Mutating an antibody Fv against a DUF2283 protein

The starting design is an antibody Fv, with heavy (HC) and light (LC) variable domains, that settles into no reliable pose on its target, a DUF2283 domain-containing protein from a marine sediment metagenome. All structures here are modeled, so read every effect on binding as a prediction, not a measurement.

Target: MIKHVEYDRKANAIYIYFSDKAVAHTKKLDDMRYIDYDSEDAIVGVELLRVNDAVITDNLPNRAEIERALANKGIRAYA

Starting design: VH: DVQLQESGPGLVKPSQSLSLTCSVTGYEIGRIHYSSWIRQFPGNKLEWMGYIAVNDDTNFNPSLKSRFSITRDTSKNQFFLKLNSVTTEDTATYYCTRILFGSKAMDFWGQGTSVTVSS VL: DIQLTQTTSSLSASLGDRVTISCRASQDISNYLNWYQQKPDGTVKLLIYYASKLYSGVPSRFTASGSGRDYSLAISNLEQEDIATYFCQQYYGEVLTFGGGTKLEIK

The two are predicted to dock like this:
């Protein structure tokens, strides 16, 4: 469940928070997408870069919830 | 969880340099969110000093001119303040913070460290 | 620099009351405003971001509103733990600035 969304059009980036727990490790999907996990492998947050055109949501955790959050910010998403 | 902790000298003589360290646990600095220094003067006025962002981009309060710098060491998960040519007007409590890159909200603060500038 | 004015520097209220703290900007800041609580021991916590959005873990008795130049923080059903100084902060300009603070005491 998304707790908080940080979006800045000028920075061309979005960060989606799922918890306030400490980050234990980060999975890099590619140069534009990072997933932060706590020590129990639960999601802490998702970092998305270069979002001004669109975001690739394939392989993101909680994909449907993230796609709804992107739509609320006017950001297009692709599979 | 997340903790920021300031450390450094509590007393500095006028004209010397103030150096402080912020040690961070619970998240990795140098990512999308910013590392920042805030100070609080006697009388409770808060002043944002500056932040360092991704790619070492910085934004400093012009009131500090060229006296102020922020650096970081991502291998130790620490960032640093340096303030040159201090005067008694630099006496304050210094806080390190994380700044959320979009809302510029300071969602985590250290406990603060008191610094007195006195001869 | 964009100045933020909290005209009330201190206020006193009773447990269970509702209080409102005001913050006025020197120009329109388009809801680019955050609120903080500083406890007497110096501990600072984020309460509200983007003028009205409640930060994670903050009790729902904290609410905030405003637009343009005029913003407010309301605290309902005051509790002893709400003794603190409250600061607004803007990020419309490149220089981040804070209001002068409003100290809340419980009588």
């Amino acid at each position: 469940m998304i707790k908080h969304v940080e979006y800045d059009r000028k920075a061309n980036a979005i960060y989606i928070y799922f918890s306030d727990k400490a980050v234990a490790h980060t999975k890099k999907l590619d140069d534009m997408r990072y997933i932060d996990y706590d020590s129990e492998d639960a999601i802490v947050g998702v970092e998305l870069l270069r979002v001004n055109d669109a975001v690739i949501t394939d392989n993101l955790p909680n994909r449907a919830e993230i796609e709804r959050a992107l739509a609320n910010k006017g950001i297009r998403a692709y599979a | 969880d997340v903790q920021l902790q300031e450390s450094g000298p509590g007393l500095v003589k006028p004209s010397q340099s103030l150096s402080l360290t912020c040690s961070v646990t619970g998240y990795e600095i140098g990512r999308i969110h910013y590392s920042s220094w805030i100070r609080q003067f006697p009388g409770n006025k808060l002043e944002w000093m500056g932040y360092i962002a991704v790619n070492d981009d910085t934004n400093f309060n012009p009131s500090l001119k060229s006296r102020f710098s922020i650096t970081r060491d991502t291998s130790k998960n620490q960032f640093f303040l340096k303030l040159n040519s201090v005067t008694t007007e630099d006496t304050a409590t210094y806080y390190c913070t994380r700044i959320l890159f979009g809302s510029k909200a300071m969602d985590f603060w250290g406990q603060g460290t008191s610094v007195t500038v006195s001869s | 620099d964009i100045q933020l004015t909290q005209t009330t520097s201190s206020l006193s209220a009773s447990l269970g009351d509702r209080v409102t703290i005001s913050c006025r900007a020197s120009q329109d800041i388009s809801n680019y405003l955050n609120w903080y609580q500083q406890k007497p021991d110096g501990t600072v916590k984020l309460l509200i971001y983007y003028a009205s959005k409640l930060y994670s873990g903050v009790p729902s008795r904290f609410t905030a509103s405003g637009s343009g130049r005029d913003y407010s923080l309301a605290i309902s059903n005051l509790e002893q733990e709400d003794i603190a100084t409250y600061f607004c902060q803007q990020y419309y300009g490149e220089v981040l600035t804070f209001g002068g603070g409003t100290k809340l005491e419980i009588k």

Residues are numbered sequentially along each chain. Each round mutates the incumbent, the best design so far, and is judged against it.

1. Does LC Ser56Gln, in CDR-L2, strengthen or weaken the complex? Neither, by prediction. Glutamine offers a longer polar side chain, but the pose is uncertain with either residue, and the starting design stays the incumbent.

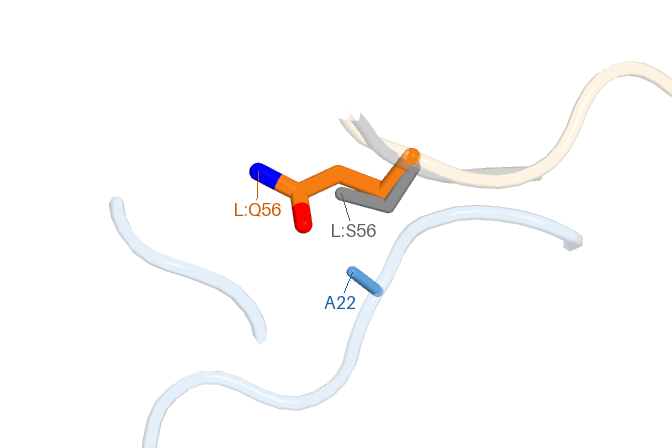
LC Ser56Gln and target Ala22, with the old binder laid onto the new pose; in close-ups the old side chain is gray, the new one orange and target residues blue. Throughout, dashed lines are the polar contacts of just the one model drawn; only those that persist from model to model count as bonds in the text.

2. Which way does HC Lys104Arg, in CDR-H3, shift affinity? Neither way; predicted affinity is about unchanged. Where lysine gives no dependable pose, arginine keeps the positive charge and forms a salt bridge with target Asp8. That pairing brings no clear gain, so serves only as a possibility, and lysine stays.

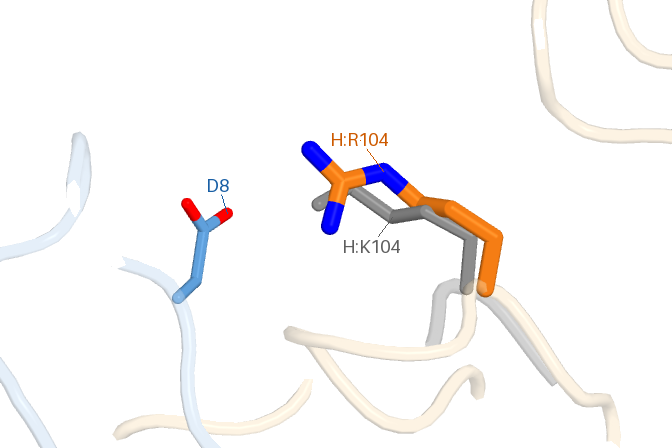
HC Lys104Arg with target Asp8.

3. Would HC Asn55Gly, in CDR-H2, make a stronger or a weaker candidate? Neither; it is predicted to be equivalent. Asparagine's contacts are unknown in the unsettled starting design, and glycine, with no side chain, makes no lasting contact. The mutation is not kept.

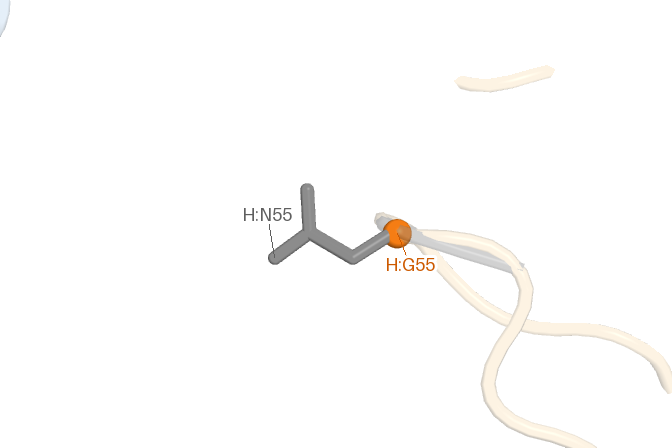
HC Asn55Gly, with no target residue close enough to draw.

4. Up, down or flat: how does HC His33Val, in CDR-H1, affect binding? Down, the prediction says. A polar ring gives way to a small branched hydrocarbon, but neither version has a trustworthy pose, so contacts cannot explain the drop.

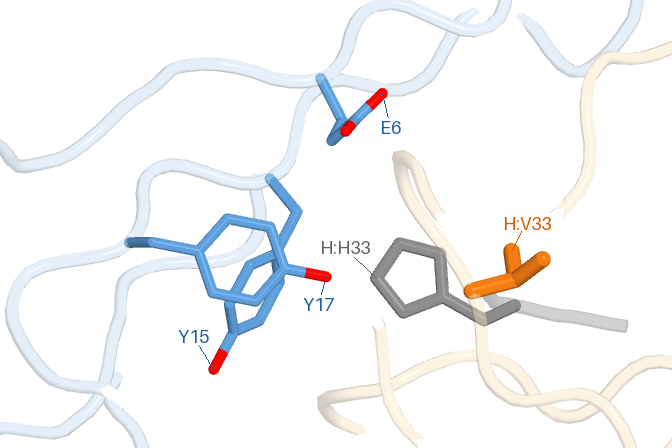
HC His33Val with target Glu6, Tyr15 and Tyr17.

5. What would you expect HC Phe101His, in CDR-H3, to do to binding strength? It is predicted to weaken it. Histidine is a smaller, more polar ring, so the position may prefer a nonpolar one, though the pose is unresolved before and after.

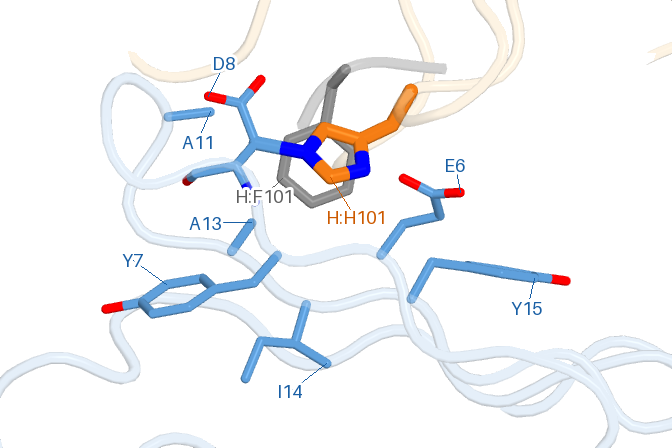
HC Phe101His with target Glu6, Tyr7, Asp8, Ala11, Ala13, Ile14 and Tyr15.

6. If built, would HC Leu100Phe, in CDR-H3, beat the incumbent? Probably not; it is expected to fall short. The side chain stays hydrophobic while growing larger and stiffer. It may fit less well, but neither model is firm enough to show a clash.

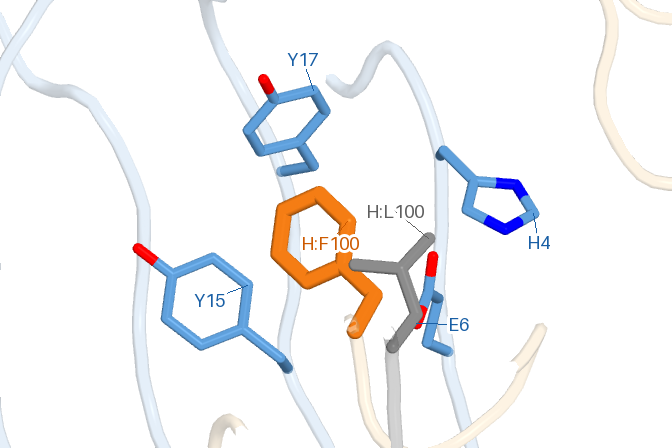
HC Leu100Phe with target His4, Glu6, Tyr15 and Tyr17.

7. Does HC Asp107Tyr, near the end of CDR-H3, strengthen or weaken the complex? It weakens the modeled complex. A short acid becomes a large neutral ring, and the Fv still finds no definite placement, leaving the cause open.

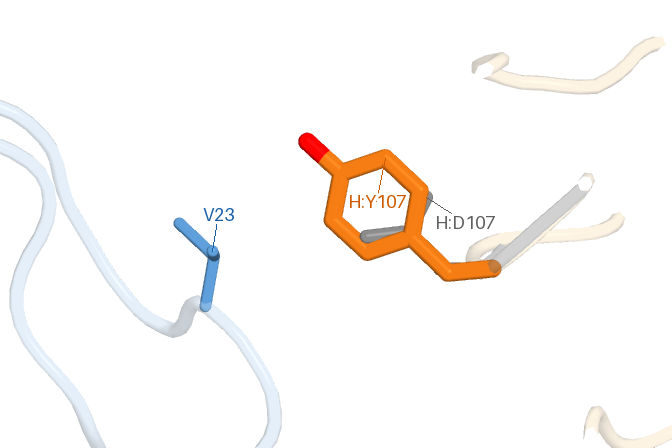
HC Asp107Tyr and target Val23, with the old binder laid onto the new pose.

8. Predict the direction in which HC Arg31Trp, in CDR-H1, shifts affinity. Downward; computed affinity drops. Tryptophan gives up arginine's positive charge and flexible reach. Either could matter, but with both poses uncertain, no lost contact can be named.

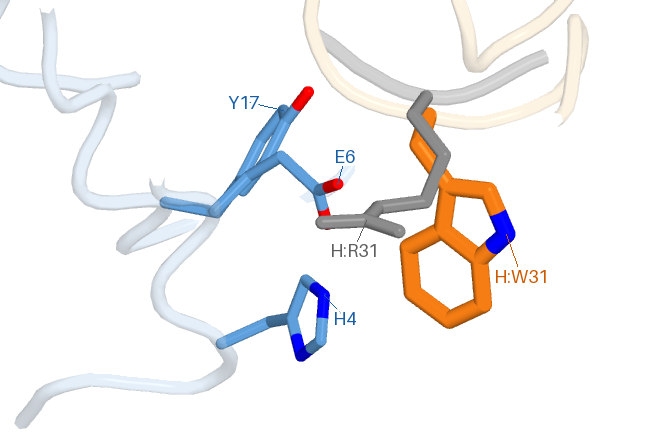
HC Arg31Trp and target His4, Glu6 and Tyr17, with the old binder laid onto the new pose.

9. Would HC Phe101Tyr, in CDR-H3, be a stronger or a weaker candidate? Weaker, the modeling suggests. Only a hydroxyl is added, and the pose remains unsettled. Together with the histidine result, this suggests that polar groups on this ring are unwelcome.

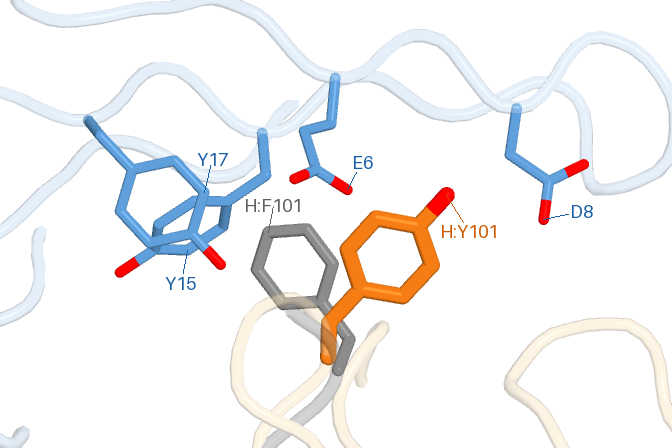
HC Phe101Tyr and target Glu6, Asp8, Tyr15 and Tyr17, with the old binder laid onto the new pose.

10. Up, down or flat: how do HC Lys104Tyr in CDR-H3 and LC Leu96Phe in CDR-L3 together affect binding? Up, by prediction, and the double mutant becomes the incumbent. The Fv now has a readable pose, although HC Tyr104 only grazes target Asp8 and LC Phe96 makes no consistent target contact. The rings may help shape the loops, but neither mutation is tested alone, so neither can take the credit.

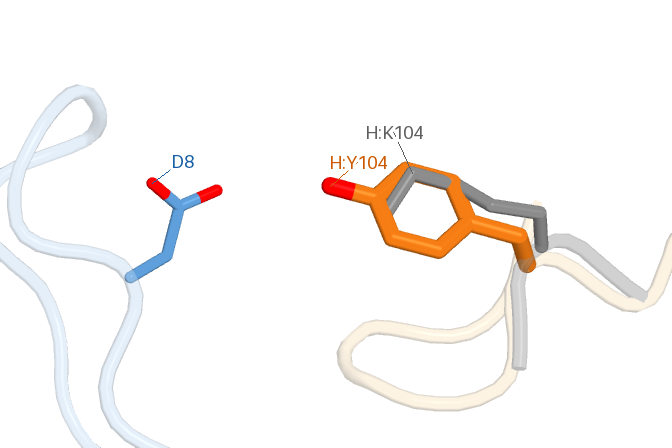
HC Lys104Tyr and target Asp8, with the old binder laid onto the new pose.

11. What would you expect LC Glu94Asp, in CDR-L3, to do to binding? It is predicted to weaken it greatly. Glutamate has no stable target contact here, yet shortening it by one carbon leaves the Fv without a reliable pose. Direct contacts do not account for so large a loss, and glutamate stays.

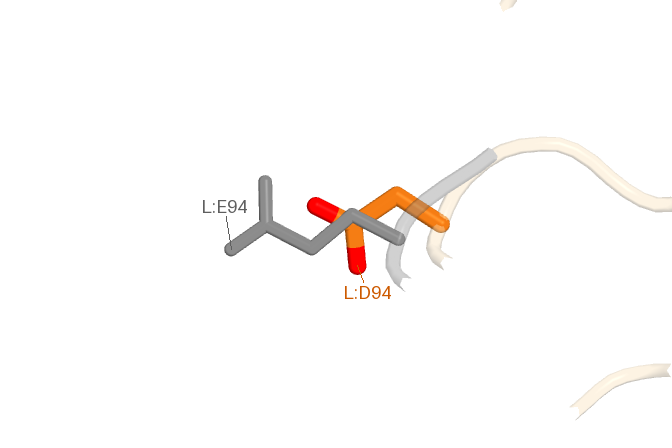
LC Glu94Asp, with no target residue close enough to draw.

12. Would HC Ile32Val, in CDR-H1, outbind the incumbent? Probably not; it falls short in the prediction. Isoleucine nestles against target Ala13, Ile14, Tyr15, Glu47 and Leu49, and its backbone hydrogen bonds to Glu47. With valine the pose becomes uncertain, suggesting that isoleucine's extra carbon helps fill this largely hydrophobic patch.

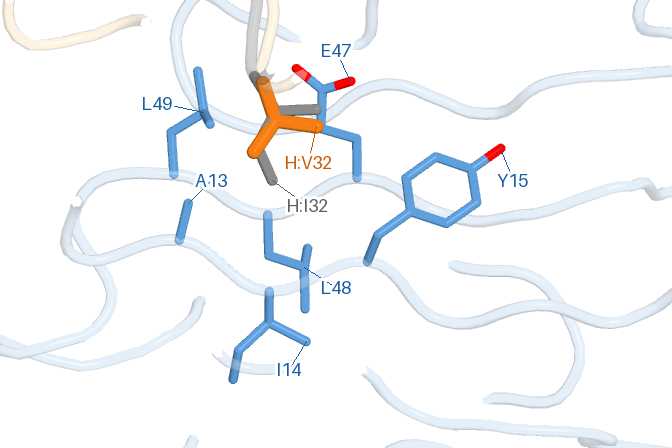
HC Ile32Val with target Ala13, Ile14, Tyr15, Glu47, Leu48 and Leu49.

13. Does HC Asp57Tyr, in CDR-H2, strengthen or weaken the complex? It strengthens the modeled complex by a wide margin and gives the new incumbent. Aspartate only brushes target Lys10, whereas tyrosine lies against it and hydrogen bonds to it. A ring that can meet lysine's hydrocarbon stem seems to suit it better than a short acid. Elsewhere, HC Arg31 gains packing against target Thr26, and HC Asn55 a hydrogen bond to the backbone of target Ala11.

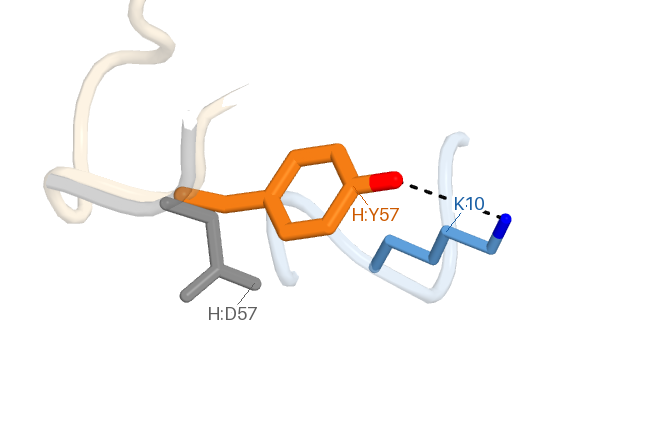
HC Asp57Tyr with target Lys10.

14. Which way does LC Glu94Asp shift affinity on this incumbent? Neither way; predicted affinity holds about level, and glutamate stays. Glutamate now forms a salt bridge with target Lys10, which the shorter aspartate loses at no clear cost. The contrast with round 11 suggests that an interface better anchored elsewhere can absorb this mutation.

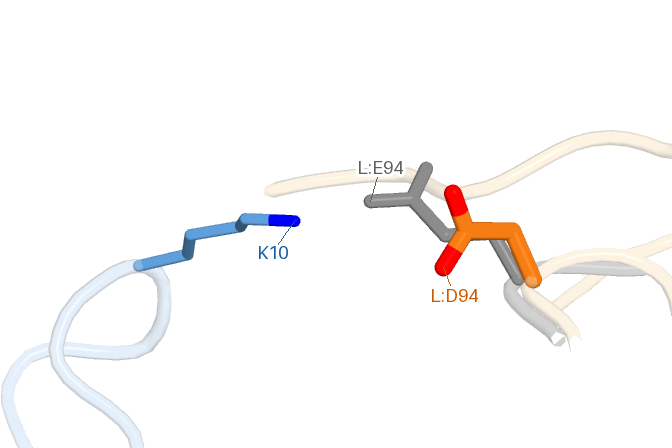
LC Glu94Asp with target Lys10.

15. Would HC Ser35Trp, in CDR-H1, make a stronger or a weaker candidate? Stronger, by prediction, and it becomes the incumbent. Neither serine nor tryptophan keeps in touch with the target, but HC Glu28 gains a hydrogen bond to target Tyr34. The effect is probably indirect, perhaps because the large ring fills space within the Fv and adjusts the loop.

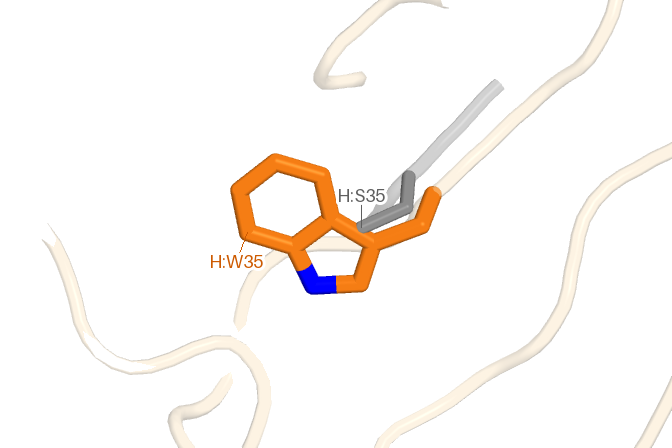
HC Ser35Trp, with no target residue close enough to draw.

16. Up, down or flat: how does HC Phe101Leu, in CDR-H3, affect binding? Sharply down in the prediction, so phenylalanine stays. Its ring covers target Glu6, Asp8, Ala13, Ile14 and Tyr15. Leucine keeps only Glu6 and Tyr15, while adding a backbone hydrogen bond to target Tyr17, and HC Arg31 loses its packing on target Thr26. Since histidine and tyrosine also fare worse, the site appears to want a ring that is both broad and nonpolar.

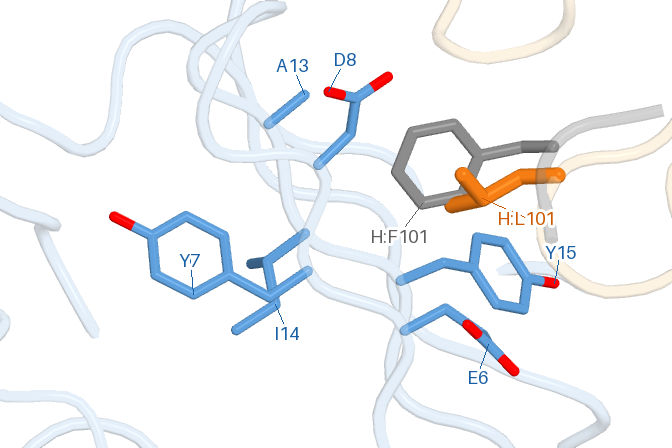
HC Phe101Leu with target Glu6, Tyr7, Asp8, Ala13, Ile14 and Tyr15.

17. What would you expect LC Ser56Lys, in CDR-L2, to do to binding? Probably nothing; the prediction is about even, and serine stays. Serine just skims target Ala22, and the longer lysine rests against it. As glutamine is also neutral here, the position seems peripheral.

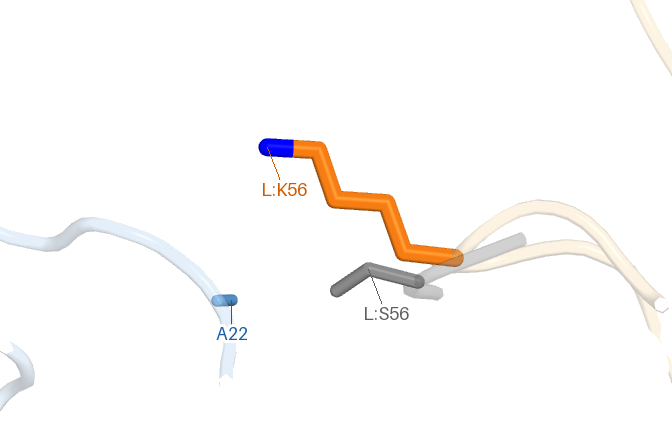
LC Ser56Lys with target Ala22.

The best design is the incumbent from round 15, carrying HC Ser35Trp, Asp57Tyr and Lys104Tyr with LC Leu96Phe. It is predicted to bind far better than the start, and its interface is modeled with confidence.

Final design: VH: DVQLQESGPGLVKPSQSLSLTCSVTGYEIGRIHYWSWIRQFPGNKLEWMGYIAVNDYTNFNPSLKSRFSITRDTSKNQFFLKLNSVTTEDTATYYCTRILFGSYAMDFWGQGTSVTVSS VL: DIQLTQTTSSLSASLGDRVTISCRASQDISNYLNWYQQKPDGTVKLLIYYASKLYSGVPSRFTASGSGRDYSLAISNLEQEDIATYFCQQYYGEVFTFGGGTKLEIK

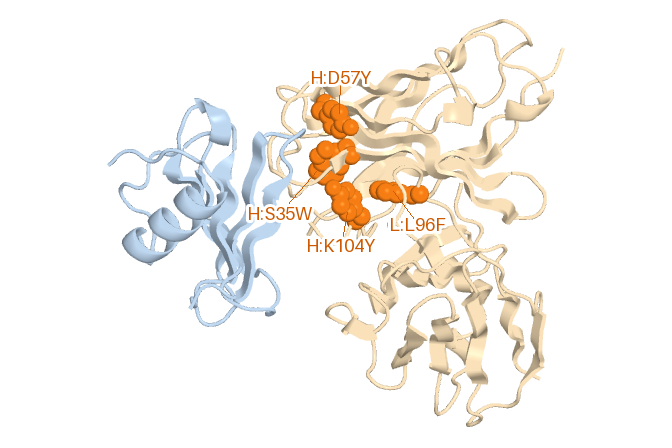
The whole final complex, with the target pale blue, the binder pale orange and side chains that differ from the start as orange spheres.

The predictions favor a heavy chain that covers the target's strands with closely fitting hydrophobic side chains. HC Ile32 fills the patch around target Ala13, Ile14, Tyr15 and Leu49, HC Val54 adds packing on Leu49, and HC Phe101 spreads from target Glu6 and Asp8 to Tyr15.

Polar contacts surround this core. A long, positive side chain suits HC position 31, where arginine forms salt bridges with target Asp36 and Glu47 and hydrogen bonds to Thr26. HC Glu28 pairs with target Lys28 and hydrogen bonds to target Tyr34, while HC Tyr34 hydrogen bonds to target Asp8. At the target's Lys10 and Ala11 loop, the models favor a hydrogen-bonding ring at HC position 57, alongside backbone hydrogen bonds from HC Asn55. They also favor HC Trp35 and the pairing of HC Tyr104 with LC Phe96, probably as indirect support.

The predictions argue against shrinking HC Ile32, replacing HC Phe101 with leucine or a polar ring, and trading HC Arg31 for tryptophan. They give little reason to pursue contacts at LC position 56, or to assume that a salt bridge alone will improve binding.